# Swapping side chains on a nanobody against an anti-sigma factor antagonist

The target is an anti-sigma factor antagonist from *Planomonospora parontospora*, or possibly one domain of it: MAWANPPGSGTLSVLTGLRGAVVIVRPTGELTMSTAPYFRTRLEQAAVFNTPPRVVVDTEEITFCDSAGLDVLTAVLHEIERGGGRLVLSGRNDRLLRILKTTGMDGRLQPYATTEDAVSHLAAFE

The binder starts as this nanobody: QVQLVETGGGLVQPGGSLRLSCAASGFTFSSSSMGWARQVPGKGLEWVSYIFPDGNALYQDSVKGRFTISRDNAKSTVYLQMNSLKPEDTAVYYCATGKRLGGGFSVEYSWGQGTQVTVSS

Predicted complex (target, then binder):
């Protein structure tokens, strides 16, 4: 049988999908020290799909995110930018937005109200 | 060098099924990502599905739930099981493999010759 989705990593599962050349990554659960390696693997897989990388992280089902979770997002974003790509966030998540503002990352991680808006912007990106 | 040979295309009625195979050689298959893209008449090339060495897969929204990608590392072969086929699925289907080029998540693709799938009543 196909390897579509391995079992989740404790309190985190990740769904992925394609919209043209844009990869959508939708984590459900917690982004913490214990789940960060799994999240990093899934996010890096999304990033190596196309050149330049175009990735949306749909945040609506993230229930908790600490500094380890944020570090994964920023590390992958930095590497994506080196390849001429872009990673943005989508969805409503007041707790995550607060963390992004507190750490000064809200300008770099372009939070879009909907996944559709994020995808439209990335599809126009060269 | 890299060779990818697709088989399994053909003519099928709407609602039918087909299984595409892609035999690969000239590279280390078990550590390589594999994928399927299609070119619909009058349109550009679009990704259909992609599978990583660990078995994780990506599916284009329009085929999710109907198509399944799989790999057999012992046979160096990637498959695409296509169920519930629609006229919109009519296209030339190409097998591809990606080679990571280094930093920035850069990847280079090698492509097969393609196999025609026609879904028509």
């Amino acid at each position: 049988m196909a390897w579509a989705n391995p079992p989740g990593s404790g309190t985190l599962s990740v769904l992925t999908g394609l919209r043209g050349a844009v990869v959508i990554v939708r984590p459900t659960g917690e982004l913490t020290m214990s789940t960060a390696p799994y999240f990093r693997t899934r996010l890096e897989q999304a990033a190596v799909f196309n050149t330049p990388p175009r990735v949306v992280v749909d945040t609506e089902e993230i229930t908790f995110c600490d500094s380890a979770g944020l570090d994964v997002l920023t590390a992958v974003l930095h590497e994506i930018e080196r390849g001429g790509g872009r990673l943005v966030l989508s969805g409503r998540n007041d707790r995550l937005l607060r963390i992004l503002k507190t750490t000064g990352m809200d300008g770099r991680l372009q939070p879009y109200a909907t996944t559709e808006d994020a995808v439209s912007h990335l599809a126009a990106f060269e | 060098q890299v060779q990818l040979v697709e088989t399994g295309g053909g003519l099928v009625q709407p609602g039918g099924s087909l299984r595409l195979s892609c035999a690969a050689s000239g590279f280390t298959f078990s550590s390589s990502s594999m994928g399927w893209a299609r070119q619909v008449p009058g349109k550009g090339l679009e990704w259909v599905s992609y599978i990583f060495p660990d078995g994780n897969a990506l599916y284009q929204d329009s085929v999710k739930g109907r198509f399944t990608i799989s790999r057999d590392n012992a046979k160096s072969t990637v498959y695409l099981q296509m169920n519930s086929l629609k006229p919109e699925d009519t296209a030339v289907y190409y097998c591809a493999t990606g080679k990571r080029l280094g930093g920035g998540f850069s990847v280079e693709y090698s492509w097969g010759q393609g196999t025609q799938v026609t879904v028509s009543s």

Numbering runs sequentially along each chain and follows no antibody scheme. All structures here are computed, as is every verdict on binding; nothing is measured.

The site centres on a target helix carrying Arg42, Gln45, Val48 and Phe49. The nanobody's CDR2 loop and nearby framework cover this helix and a strand bearing target Thr16, Leu18 and Arg19. CDR3 reaches the helix's other flank, toward target Val76, Glu79 and Ile80.

## Round 1: p.Asn56Phe, p.Leu58Phe and p.Gly104Pro

In CDR2, Asn56 rests against target Arg42, and Leu58 against target Thr16, Leu18, Val23 and Phe49. In CDR3, the Gly104 backbone hydrogen-bonds to target Glu79. The triple swap ranks better and becomes the working design.

Phe56 adds target Asn5, Pro6, Val14 and Thr16, Phe58 adds target Gln45 and Ala46, and Pro104 meets target Arg82 and Gly83. Binder Asp54 gains a salt bridge to target Arg42, while some framework contacts disappear. The rings probably fill the space between strand and helix better, though this round cannot divide the credit.

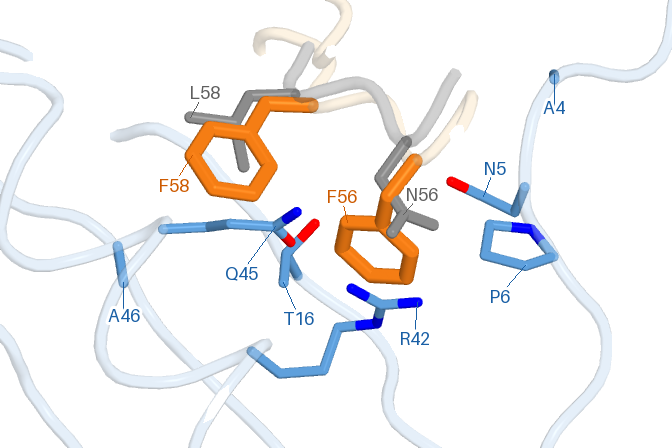
The swaps p.Leu58Phe and p.Asn56Phe, with old side chains gray, new ones orange, and target residues including Thr16, Arg42 and Gln45 blue. Only one of the repeated predictions is pictured each time, with dashes for its possible hydrogen bonds; the description keeps to bonds found in a majority of the models.

## Round 2: p.Phe52Ser

Phe52 in CDR2 lies against target Gln45 and Val48. With serine there, computed binding drops sharply, and the swap is discarded.

The variant has no reliable pose to inspect. A small polar side chain presumably cannot cover the helix as the ring does.

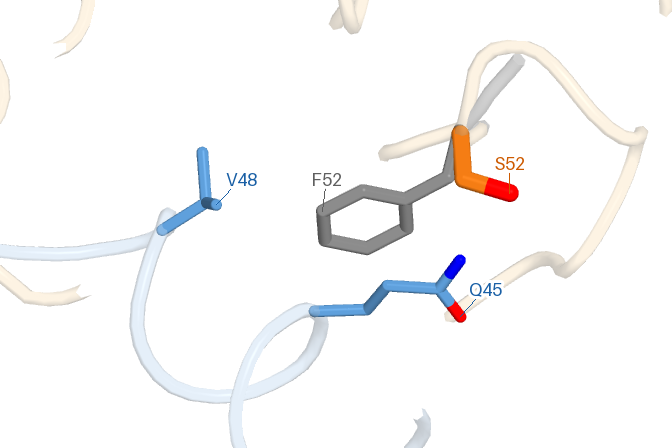
The swap p.Phe52Ser beside target Gln45 and Val48.

## Round 3: p.Asp54Ser, p.Phe56Tyr and p.Tyr59Asn

Within CDR2, Asp54 bonds to target Arg42 and Gln45, Phe56 covers the patch around target Thr16 and Arg42, and Tyr59 pairs backbones with target Leu18. The combination ranks far worse and is dropped.

No dependable pose emerges. Losing the salt bridge is a plausible cause, but any of the three swaps could contribute.

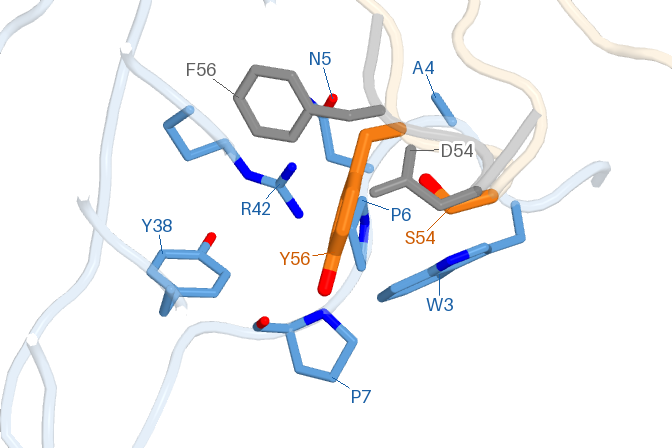
The swaps p.Phe56Tyr and p.Asp54Ser, laid onto the earlier design's pose near target Asn5, Pro6, Tyr38 and Arg42.

## Round 4: p.Ala57Ile

Ala57 in CDR2 uses its backbone to hydrogen-bond with target Ala4 and Asn5. Isoleucine brings a predicted gain and joins the working design.

Ile57 only grazes target Thr16. Binder Tyr109 gains a hydrogen bond to the backbone of target Val48, while CDR3 loses contacts elsewhere. These changes do not readily explain the improvement.

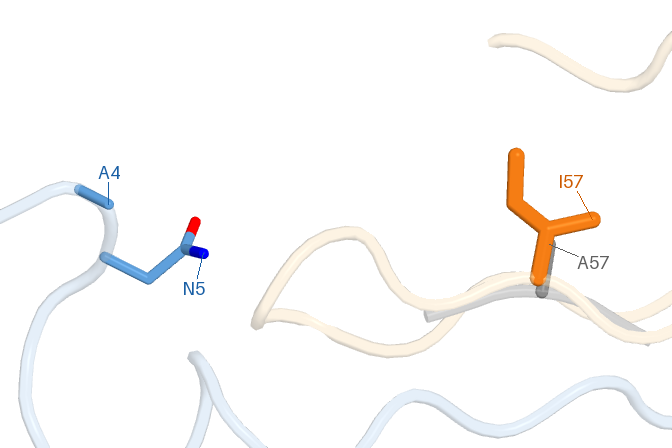
The swap p.Ala57Ile with target Ala4 and Asn5.

## Round 5: p.Ile57Ala, p.Gly98Asn and p.Glu108Ser

Binder Ile57 brushes target Thr16, while Gly98 and Glu108 in CDR3 have no lasting contact with the target. The prediction is essentially unchanged, so the working design stays.

Ala57 regains its bond to target Asn5, Asn98 skims target Val48, and binder Asp61 loses some contact with the target strand. The swaps may offset one another, so none is shown to be neutral alone.

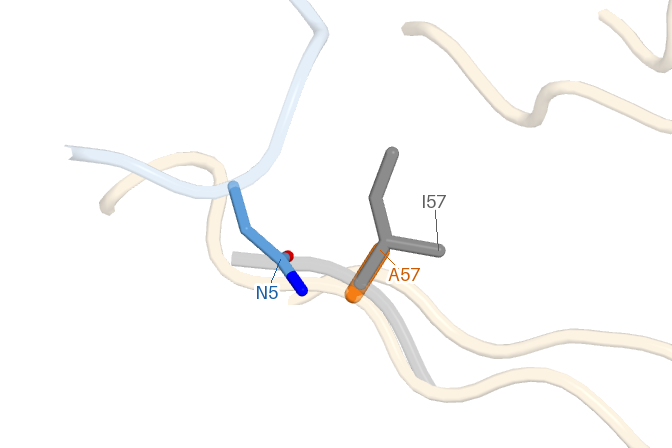
The swap p.Ile57Ala next to target Asn5.

## Round 6: p.Phe56Asn, p.Ile57Ala and p.Tyr109His

Binder Phe56 now sits on target Thr16 and Arg42, with Ile57 just reaching that threonine. Tyr109 in CDR3 bonds to the backbone of target Val48. This trio comes out far behind in the prediction and is set aside.

Asn56 keeps target Arg42 and bonds to Gln45 but leaves Thr16. Ala57 and His109 make only glancing contact. Losing the ring at 56 may matter, but the swaps cannot be separated here.

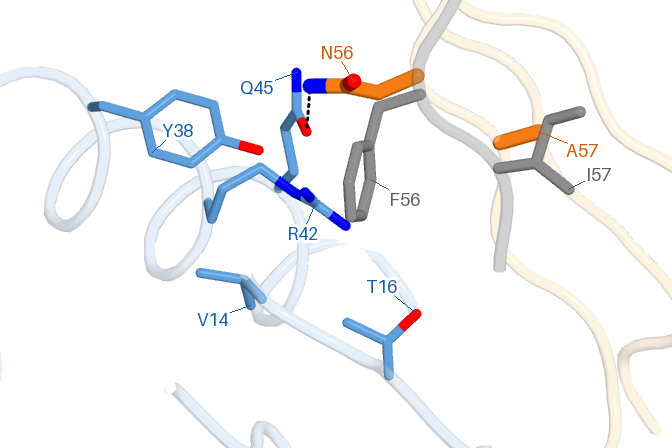
The swaps p.Phe56Asn and p.Ile57Ala near target Thr16, Arg42 and Gln45.

## Round 7: p.Gly55Glu, p.Phe56Asn and p.Phe58Leu

Gly55 in CDR2 has no stable partner. Binder Phe56 touches target Thr16 and Arg42, and Phe58 nestles among target Thr16, Leu18, Val23, Gln45, Ala46 and Phe49. The result is a large predicted loss, and nothing is kept.

Glu55 finds no partner either, Asn56 behaves as before, and Leu58 retains only target Thr16 and Phe49. Removing both rings probably leaves the strand and helix poorly covered, although replacing a flexible glycine could also cost something.

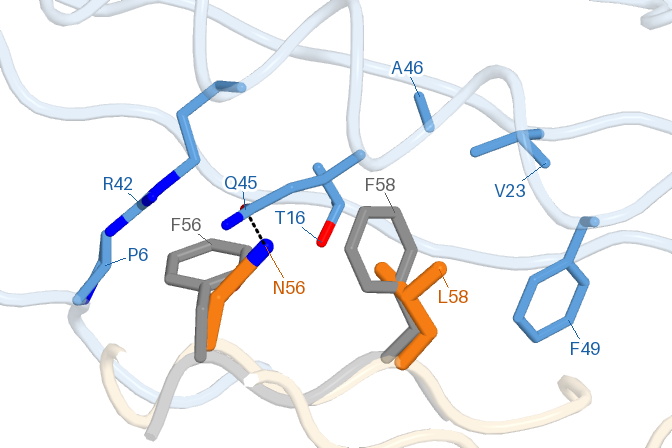
The swaps p.Phe58Leu and p.Phe56Asn among target Thr16, Val23, Arg42, Gln45 and Phe49.

## Round 8: p.Phe58Ile

Binder Phe58, which spans from target Thr16, Leu18 and Val23 to the central helix, now changes alone. Isoleucine ranks worse, so phenylalanine stays.

Ile58 reaches only target Leu18 and Phe49, and new contacts by its neighbours do not compensate. Being hydrophobic seems insufficient without the ring's reach.

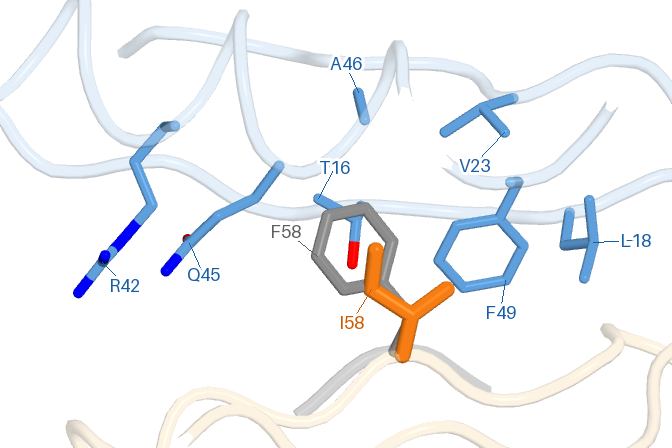
The swap p.Phe58Ile among target Thr16, Leu18, Val23, Ala46 and Phe49.

## Round 9: p.Tyr109His

Tyr109 in CDR3 hydrogen-bonds to the backbone of target Val48. With histidine, computed binding goes up, and the swap is carried forward.

His109 leans against target Val48 instead, as does binder Tyr50. Framework Gln60 and Asp61 gain hydrogen bonds to the target backbone, while Phe58 loses target Leu18. The smaller ring may let the nanobody settle more closely. This swap was also part of round 6, a reminder that a losing combination can hide a useful change.

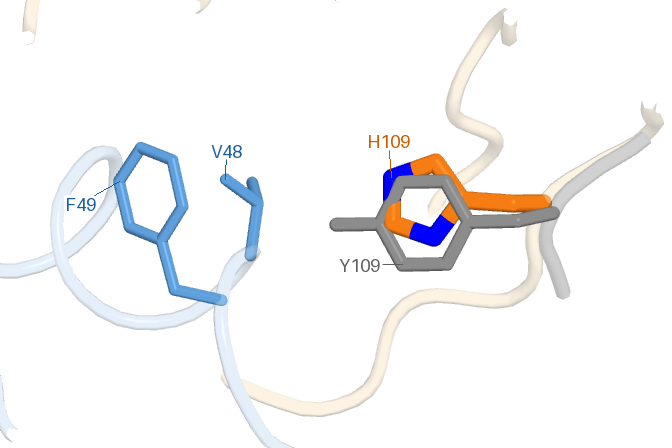
The swap p.Tyr109His beside target Val48 and Phe49.

## Round 10: p.Phe52Asp

The binder's Phe52 ring still covers target Gln45 and Val48. Aspartate is expected to hurt badly and is not adopted.

The complex cannot be placed with confidence. A likely reason is that aspartate removes the broad nonpolar face and puts a charge beside a valine.

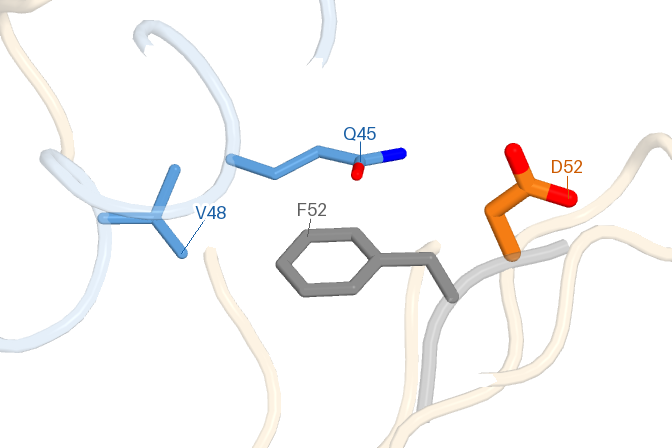
The swap p.Phe52Asp with target Gln45 and Val48.

## Round 11: p.Phe56Asn

Binder Phe56, lying across target Thr16 and Arg42, returns to its starting identity. The variant falls behind in the prediction, and the ring is retained.

Asn56 still touches target Arg42 and trades Thr16 for a hydrogen bond to Gln45. Binder Asp54 loses its salt bridge, suggesting that the ring both covers surface and helps position the target arginine.

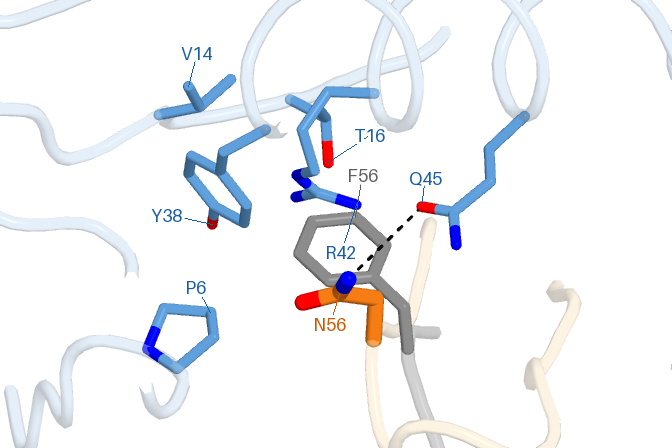
The swap p.Phe56Asn near target Thr16, Arg42 and Gln45.

## Round 12: p.Phe105Glu

Phe105 in CDR3 sits between target helices, touching Glu44, Ala47, Val76, Glu79 and Ile80. Glutamate ranks far worse, leaving the working design unchanged.

Glu105 contacts target Pro53 and lies near the like charge of target Glu79. Binder Arg100 and His109 also lose contacts. Vacating the hydrophobic pocket probably does most of the harm, with repulsion adding to it.

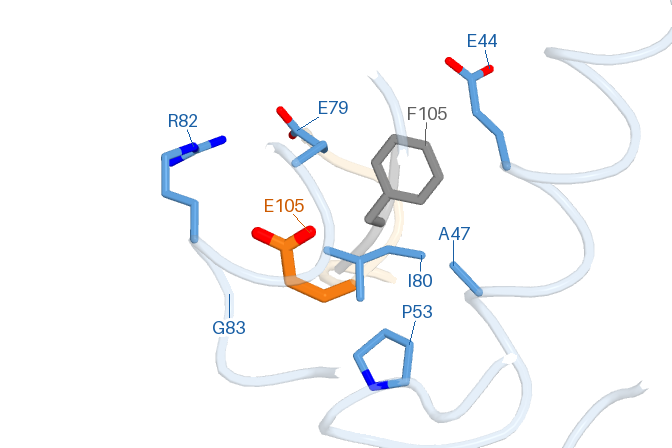
The swap p.Phe105Glu among target Glu44, Ala47, Pro53, Glu79 and Ile80.

## Round 13: p.Phe105Asp

The same binder ring, lodged against target Ala47, Val76 and Ile80, becomes aspartate. Computed binding falls steeply, and Phe105 stays.

Asp105 only brushes target Thr51 and Gly83, and the same neighbouring contacts vanish. Both acids abandon the pocket, consistent with a nonpolar hollow whose acidic rim disfavors negative charge.

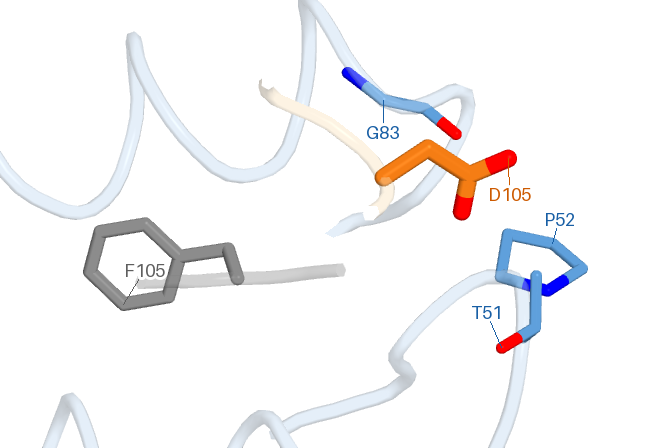
The swap p.Phe105Asp, with the old binder laid onto the new pose near target Thr51, Pro52 and Gly83.

## Round 14: p.Phe52Leu

Leucine replaces binder Phe52 over target Gln45 and Val48. The predicted loss is large, and the swap is rejected.

Again there is no trustworthy pose. Since polar, charged and aliphatic replacements all fare poorly, the position probably depends on the ring's size and flat shape.

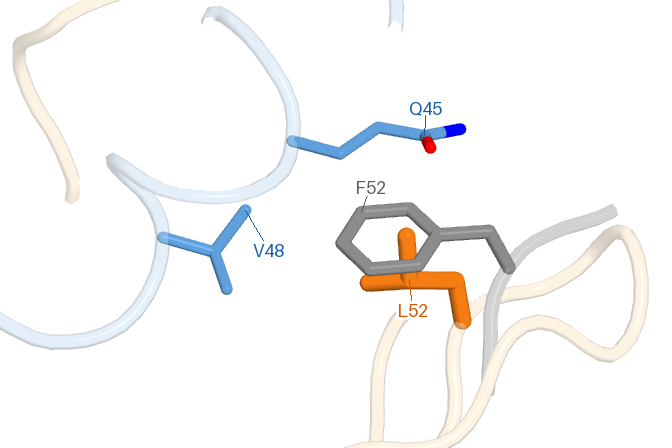
The swap p.Phe52Leu next to target Gln45 and Val48.

## Round 15: p.Phe58Leu

Binder Phe58 currently touches target Thr16, Val23, Gln45, Ala46 and Phe49. Restoring the original leucine ranks far worse, so the working design stands.

Leu58 holds only target Thr16 and Phe49. Like isoleucine, it appears too small to fill the space, which supports a role for Phe58 in the first round's gain.

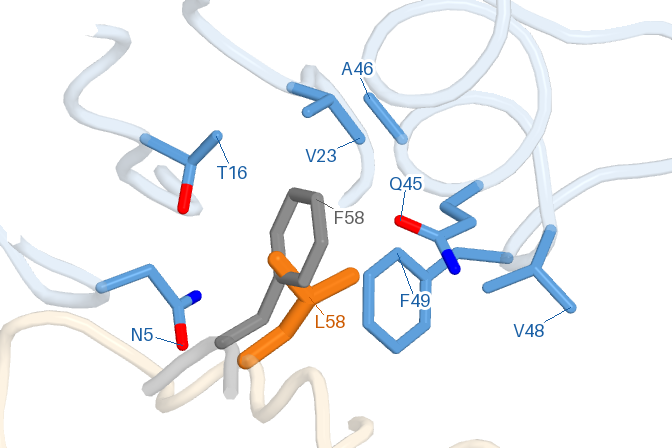
The swap p.Phe58Leu among target Thr16, Val23, Gln45, Ala46 and Phe49.

## Round 16: p.Asp54Thr

Asp54 in CDR2 forms a salt bridge with target Arg42 and a hydrogen bond with target Gln45. Threonine sends computed binding far down and is not kept.

Thr54 scarcely reaches target Gln45, and binder Phe56 shifts from target Thr16 toward Tyr38 and Gln45. A neutral hydroxyl apparently cannot replace the carboxylate, which also fits the serine in round 3.

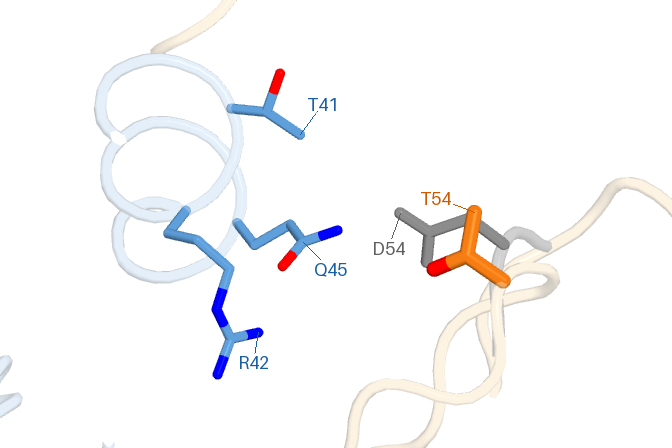
The swap p.Asp54Thr beside target Thr41, Arg42 and Gln45.

## What this target wants

The best design is the one from round 9, which ranks far better than the start and has a confidently predicted interface. It carries p.Asn56Phe, p.Ala57Ile, p.Leu58Phe, p.Gly104Pro and p.Tyr109His.

Its sequence is: QVQLVETGGGLVQPGGSLRLSCAASGFTFSSSSMGWARQVPGKGLEWVSYIFPDGFIFYQDSVKGRFTISRDNAKSTVYLQMNSLKPEDTAVYYCATGKRLGGPFSVEHSWGQGTQVTVSS

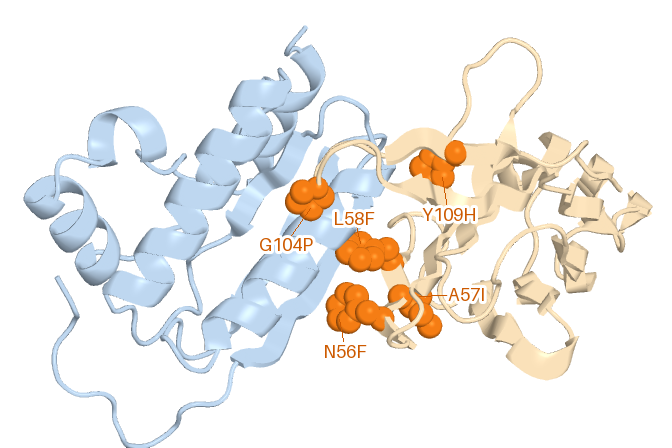
The final complex, with the target pale blue, the binder pale orange and side chains that differ from the start as orange spheres.

The predictions favor an aromatic CDR2: Phe52 over target Gln45 and Val48, Phe56 across target Thr16 and Arg42, and Phe58 between strand and helix. Alongside these rings, they favor Asp54 paired with target Arg42. In CDR3, they favor Phe105 in the pocket between helices, and histidine over tyrosine at 109, against target Val48.

Ile57 improves the prediction for unclear reasons, and Pro104 is never tested alone. Framework contacts, including binder Asp61's salt bridge to target Arg19, extend the modelled interface but are also untested.

The changes to avoid, by these predictions, are shrinking the phenylalanines, even to leucine or isoleucine where those were tried, removing the charge at binder position 54, and placing an acid at 105.